# Designing a minibinder against the Acetobacter CI repressor

The target is the CI repressor from Acetobacter.

Target sequence: MKEAVVDRAIKLAGGPTELARRLNIKAPSIHSWRKIPPKRVLAVAEITGIAPWELRPDLYPTPKTLTGTLLADPQIQIEGELA

Starting binder: SHVDFLLVGIRAYEAIKAKTKSAEGKKLVQEWINSVKIVRGVNPGMPASTAATAMIEFVEGLIEDADGLGDDDLKADLEDLLDDLKALKAANDQ

All structures and changes in binding described here are computed predictions, not measurements.

## The faces of binder helices 2 and 3

The first mutant is Glu31Arg + Trp32Tyr + Ala54Leu + Asp65Glu. On binder helix 2, Trp32 rests against the target's Lys39, which Glu31 grazes. On helix 3, Ala54 brushes target Pro38 and Leu59, and Asp65 forms a salt bridge with target Arg40. Engagement with the target likely fades sharply. The binder docks differently: Leu54 meets target Tyr60 and Pro61, while the other swapped residues make no lasting contact. No single swap can be blamed, and the starting binder remains the working design.

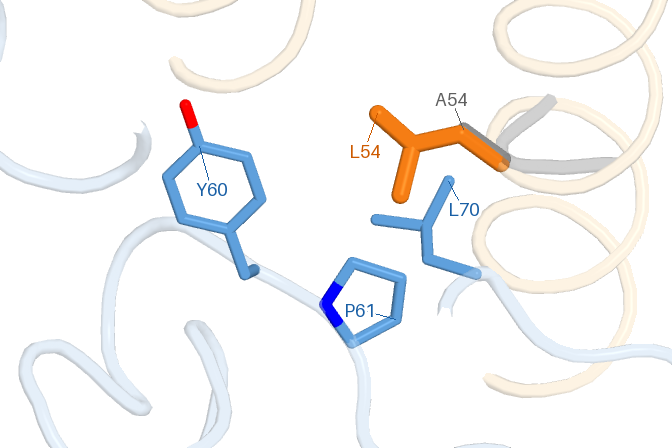
Ala54Leu near target Tyr60, Pro61 and Leu70, with the old binder laid onto the new pose; close-ups show old side chains gray, new ones orange and target residues blue. Here and below, any dashes link polar atoms that lie close in one sampled model; the text follows the consensus of the predictions, so the two can differ.

Next comes Glu57Leu + Asp65Ser. Glu57, on helix 3, pairs with target Lys35 and Arg56 and leans on Pro38, though it also lies near the target's like-charged Asp58. Asp65 pairs with Arg40. Predicted binding is greatly reduced, and no reliable docking emerges. Neutral side chains cannot form salt bridges, which probably explains the loss.

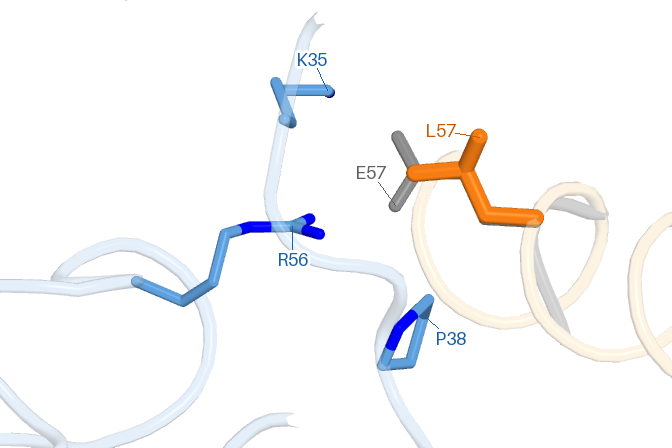
Glu57Leu overlaid on the earlier pose, with target Lys35, Pro38 and Arg56.

Thr50Arg + Phe58Val also alters helix 3, where Thr50 skims target Asp58 and Phe58 lies against target Pro38. Think of this pair as a major predicted downgrade. The binder finds no convincing position. Aromatic rings stack well on proline, so the smaller valine may give up useful surface, although Arg50 could also be responsible.

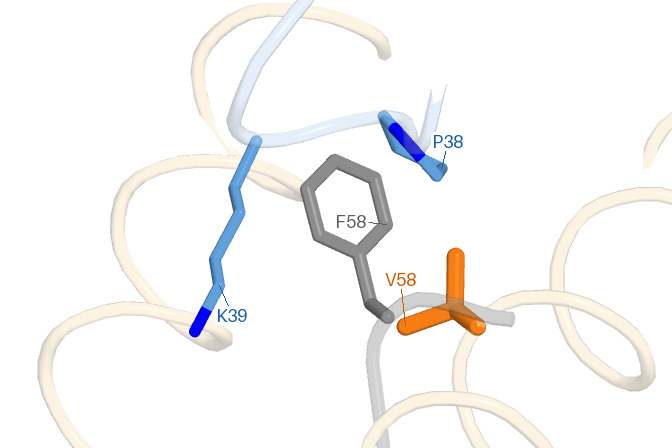
Phe58Val beside target Pro38 and Lys39.

Val39Tyr changes a helix 2 residue nestled against target Leu59 and Tyr60. Binding-wise, the mutant is predicted to be severely impaired, with no dependable placement. This swap stands alone, so the inference is fairly direct: the hydrophobic patch seems to have room for valine but not for a long ring with a polar tip.

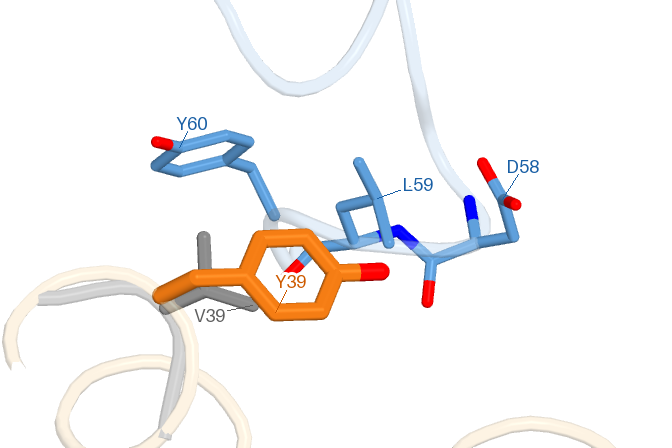
Val39Tyr overlaid on the earlier pose, with target Asp58, Leu59 and Tyr60.

## Around the target's Lys35, Pro38 and Arg56

Val42Ile + Glu57Ile replaces a helix 2 contact with target Tyr60 and the acid paired with target Lys35 and Arg56. Predicted affinity goes far down, and the docking becomes uncertain. Ile42 adds just one carbon, so the lost charge is the likelier culprit, though the pair cannot prove it.

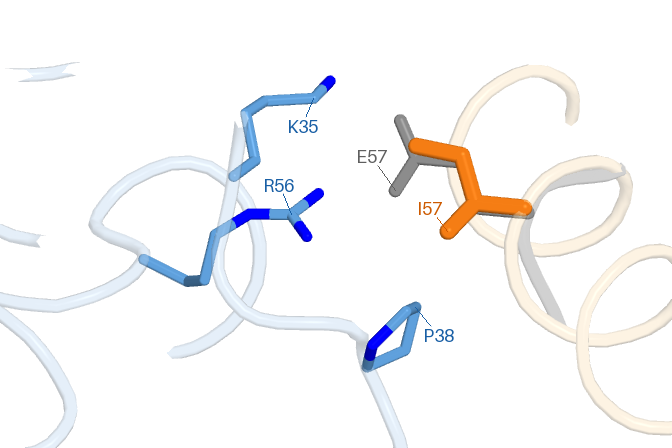
Glu57Ile overlaid on the earlier pose, with target Lys35, Pro38 and Arg56.

Glu57Ala trims that same acid to a methyl group and changes nothing else. Engagement likely weakens drastically, and again no trustworthy complex forms. Losing Glu57 is therefore enough on its own. Its salt bridges apparently outweigh any repulsion from target Asp58, and the leucine and isoleucine mutants hint that hydrophobic bulk is no substitute.

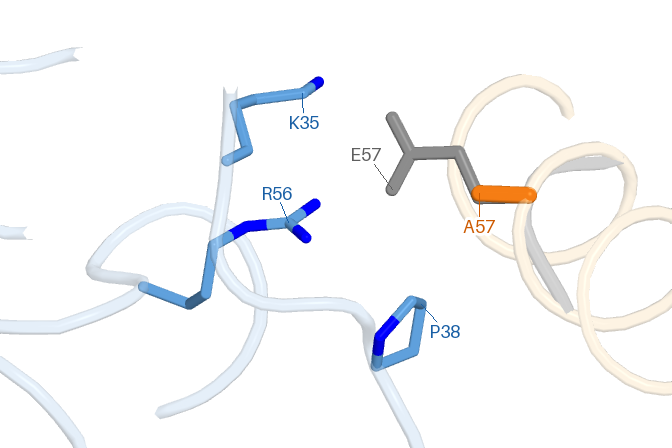
Glu57Ala overlaid on the earlier pose, with target Lys35, Pro38 and Arg56.

Glu31Asp + Trp32Gln + Glu57Leu + Phe58Lys changes the binder residues beside target Lys39, the partner of Lys35 and Arg56, and the ring on Pro38. Modelled binding is much reduced, with no settled arrangement. Removing Glu57 could account for this, so we learn little about the other swaps.

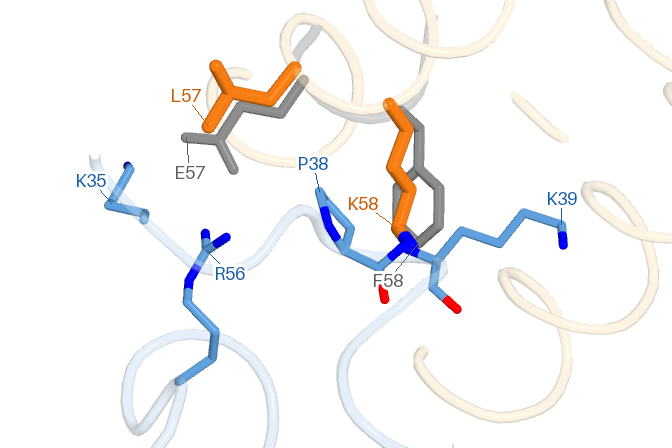
Glu57Leu and Phe58Lys overlaid on the earlier pose, with target Lys35, Pro38, Lys39 and Arg56.

## Helix 1 and the surroundings of target Lys39

Arg11Asn sits on binder helix 1, where the arginine has no lasting contact with the target. Think of it as a predicted upgrade, and this mutant becomes the working design. Asn11 makes no lasting contact either, so the contacts do not explain the gain.

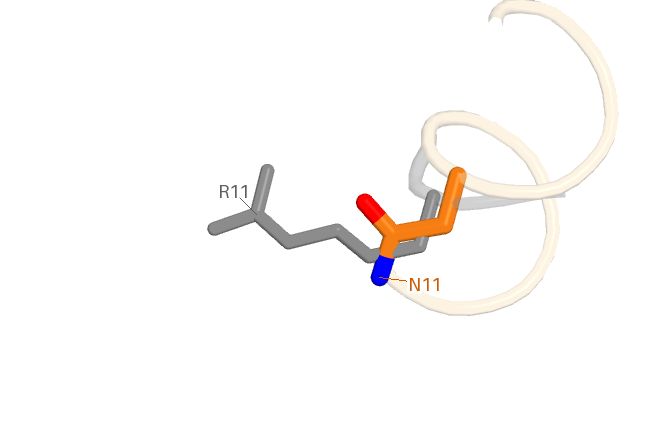
Arg11Asn, with no target residue near enough to draw.

Now take Ser35Trp + Glu57Arg + Phe58Leu + Glu64Ser. In the working design, Ser35 on helix 2 touches target Lys39, Phe58 covers Pro38 and Lys39, and Glu64 on helix 3 grazes target Ser29. Glu57 keeps its salt bridges there. Binding-wise, the mutant is expected to be badly impaired, and it cannot be placed with confidence. Arg57 would face the positive target Lys35 and Arg56, and the bulky Trp35 may add crowding.

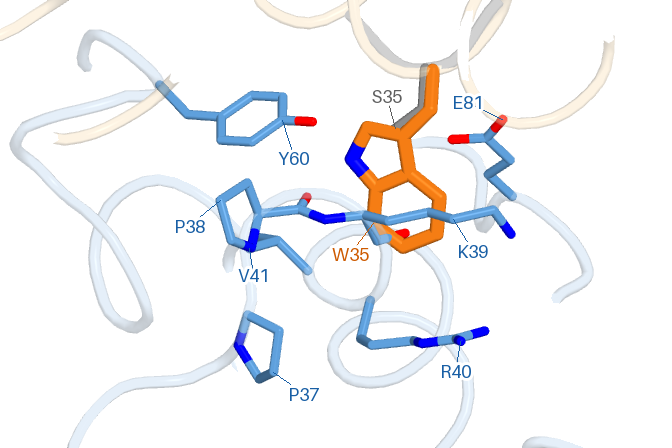
Ser35Trp overlaid on the earlier pose, with target residues including Pro38, Lys39, Arg40 and Tyr60.

Glu31Phe + Phe58Ala replaces an acid at the fringe of target Lys39 and the ring over Pro38 and Lys39. Predicted affinity drops steeply, with no credible docking. Alanine would leave that surface uncovered, and Phe31 offers the lysine no opposite charge; either could matter.

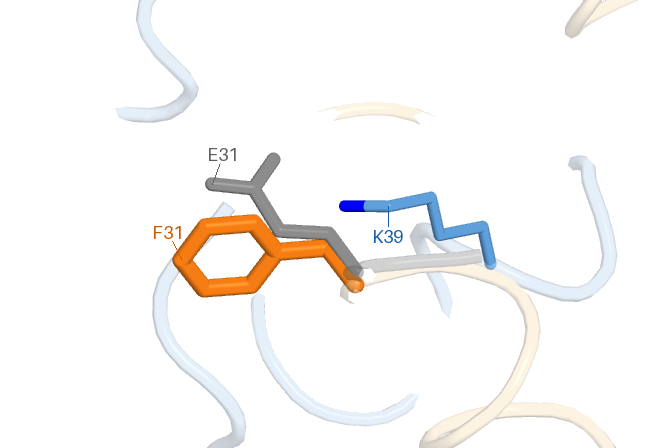
Glu31Phe overlaid on the earlier pose, with target Lys39.

Lys19Ile changes another helix 1 residue with no regular target contact. Engagement likely fades, and the swap is set aside. Ile19 also stays clear of the target. Elsewhere, Glu31 gains a salt bridge with target Lys39, Ile38 meets target Leu42 and Val42 meets target Pro61, while Phe58 loses Lys39. These mixed shifts give no clear reason for the decline.

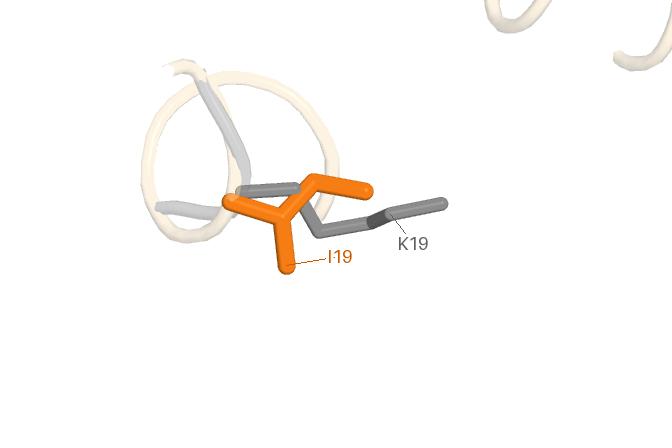
Lys19Ile, with the old binder laid onto the new pose and no target residue near enough to draw.

Lys19Ile + Trp32Tyr combines that swap with replacement of the tryptophan resting on target Lys39. Predicted binding is greatly improved, and both swaps enter the working design. Tyr32 still lies against Lys39, Ile19 remains out of contact, and Ser35 loosens its hold on Lys39. The Glu31 salt bridge and the contact between Ile38 and target Leu42 appear again, but both came with Lys19Ile alone.

The difference from that mutant is Tyr32, whose smaller ring may fit better along the lysine's carbon chain. Context matters, though: the first mutant also carried Tyr32, among different swaps, and fared poorly.

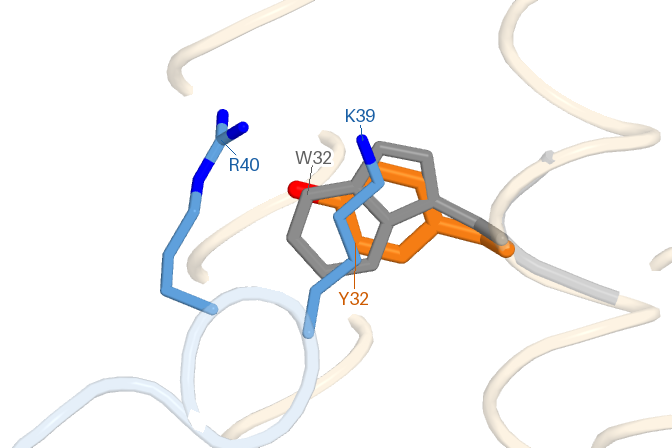
Trp32Tyr near target Lys39 and Arg40, with the old binder laid onto the new pose.

## From the target's Ser29 to its Pro38

In Ser35Val + Glu64Asn, the old serine only brushes target Pro38 and Lys39, while Glu64 now hydrogen-bonds to target Ser29. Think of the pair as a large computed downgrade. Val35 does settle against Lys39, but Asn64 scarcely reaches Ser29. The shorter side chain may cost a useful hydrogen bond, or the branched valine may sit poorly in its helix.

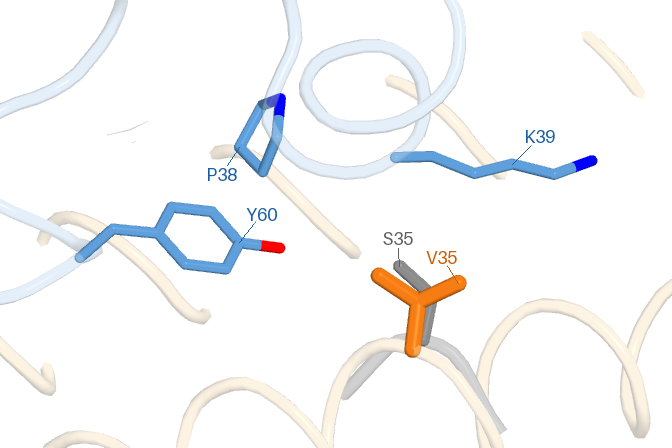
Ser35Val beside target Pro38, Lys39 and Tyr60.

Val3Ile + Ile19Lys + Phe58Leu + Gly68Asn alters the ring on target Pro38 and Lys39, along with positions that lack lasting contacts in the N-terminal loop, helix 1 and helix 3. Binding-wise, the prediction is heavy impairment. Yet Leu58 keeps the same partners, Asn68 reaches target Lys26, and Ser35 regains Lys39, while Ile3 and Lys19 stay out of contact. Leucine may cover the proline less well than a flat ring, but the contacts do not settle the cause.

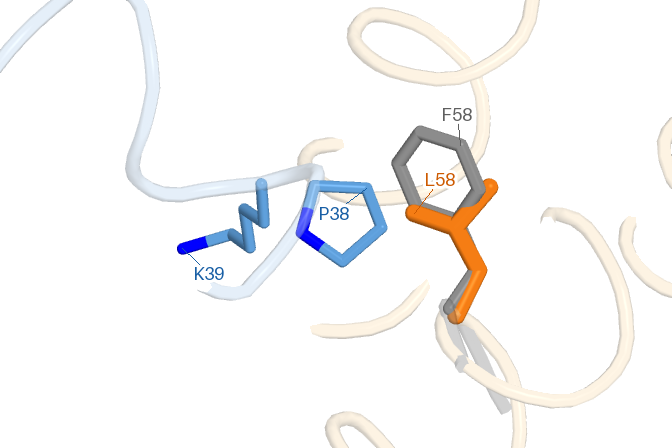
Phe58Leu beside target Pro38 and Lys39.

Glu31Ser + Ala54Met + Phe58Asp + Glu64Leu replaces the acid bridging to target Lys39, a small residue near Pro38 and Leu59, the ring over Pro38 and Lys39, and the partner of Ser29. Predicted affinity plunges, and no reliable complex results. A salt bridge, a hydrogen bond and aromatic packing are probably all lost together, so their costs cannot be separated.

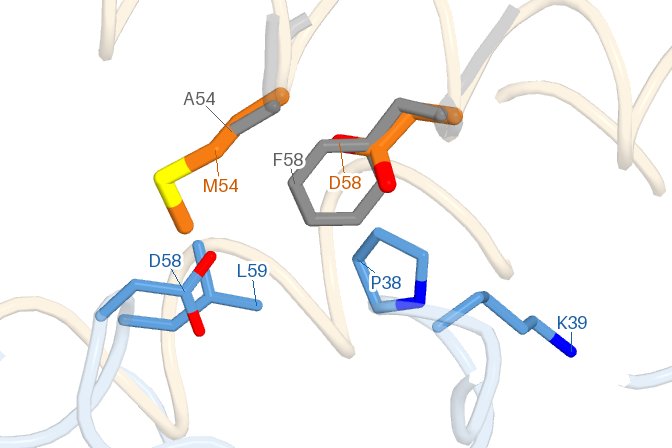
Phe58Asp and Ala54Met overlaid on the earlier pose, with target Pro38, Lys39, Asp58 and Leu59.

## Helix 3 and the binder's outlying positions

Pro44Phe + Asp65Glu changes a proline in the loop before helix 3, which has no lasting target contact, and the acid paired with target Arg40. Engagement likely falls away sharply, leaving the docking uncertain. Glutamate keeps the charge but is longer, and it also lacked the Arg40 contact in the first mutant. Reach may matter here, or removing proline may loosen the loop.

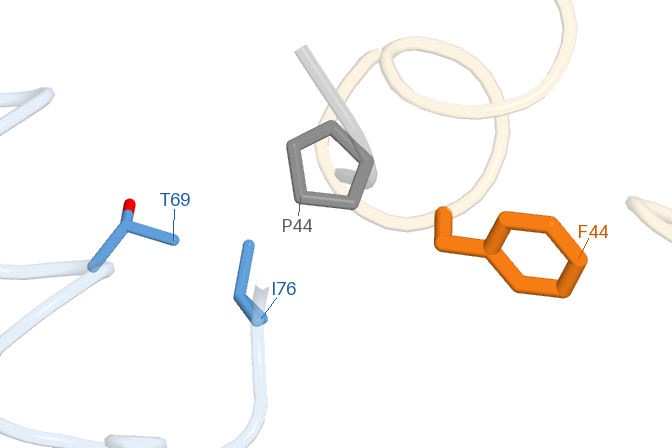
Pro44Phe overlaid on the earlier pose, with target Thr69 and Ile76.

Ala15Lys + Ser49Asp + Phe58Trp + Asn92His changes the ring on target Pro38 and Lys39, plus non-contacting positions on helices 1, 3 and 4. Predicted binding is improved, and all four swaps are carried forward. Trp58 covers Pro38 and Lys39, while the other new residues stay out of contact. Ser35 returns to Lys39, and Thr50 now rests on target Asp58. A broader ring plausibly helps, but no mutant isolates its contribution.

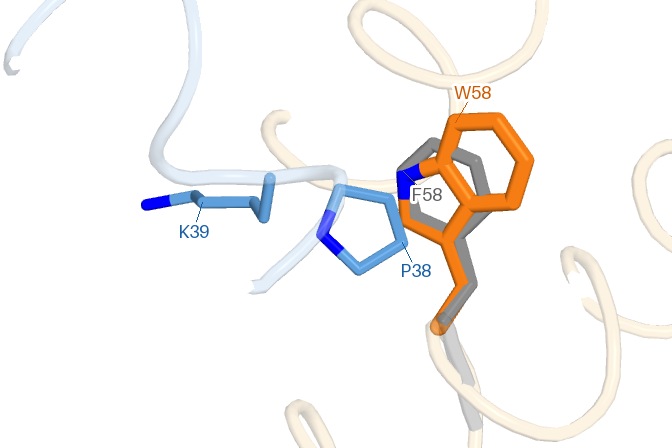
Phe58Trp beside target Pro38 and Lys39.

## What this target wants from a binder

The best design overall carries Arg11Asn + Ala15Lys + Lys19Ile + Trp32Tyr + Ser49Asp + Phe58Trp + Asn92His. It is predicted to bind far better than the starting binder, with a confidently modelled interface.

Final binder: SHVDFLLVGINAYEKIKAITKSAEGKKLVQEYINSVKIVRGVNPGMPADTAATAMIEWVEGLIEDADGLGDDDLKADLEDLLDDLKALKAAHDQ

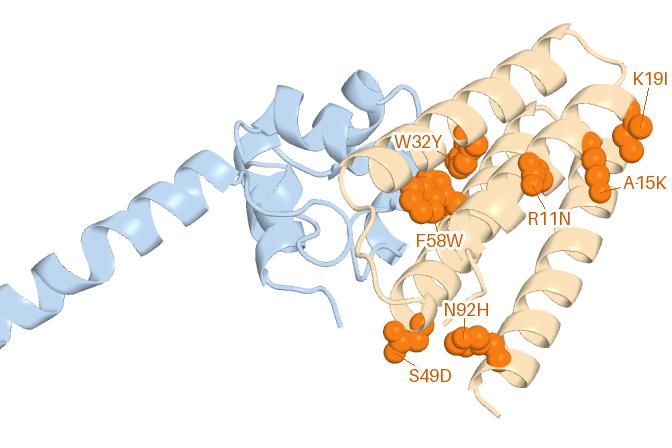
The whole final complex, with the target pale blue, the binder pale orange and side chains that differ from the start as orange spheres.

The predictions favor acids facing the target's positive residues. The firmest case is binder Glu57, paired with target Lys35 and Arg56. Binder Asp65 pairs with Arg40, Glu31 pairs with Lys39, and Glu64 hydrogen-bonds to Ser29, although none of these was changed alone.

They also favor aromatic rings around target Pro38 and Lys39: tryptophan or phenylalanine at binder position 58, and tyrosine at 32 when Ile19 is present, with the small Ser35 alongside. Target Leu59 and Tyr60 seem to suit compact hydrophobic partners, here Val39 and Val42. Binder Ile38 on target Leu42, Met46 on Leu59, and Asn43 hydrogen-bonding to the backbone of Asp58 and Leu59 also support the modelled interface, but were never varied.

The predictions argue against removing or reversing the charge at binder position 57 and against a bulky ring at 39. Less directly, they discourage non-aromatic residues at 58 and any departure from aspartate at 65.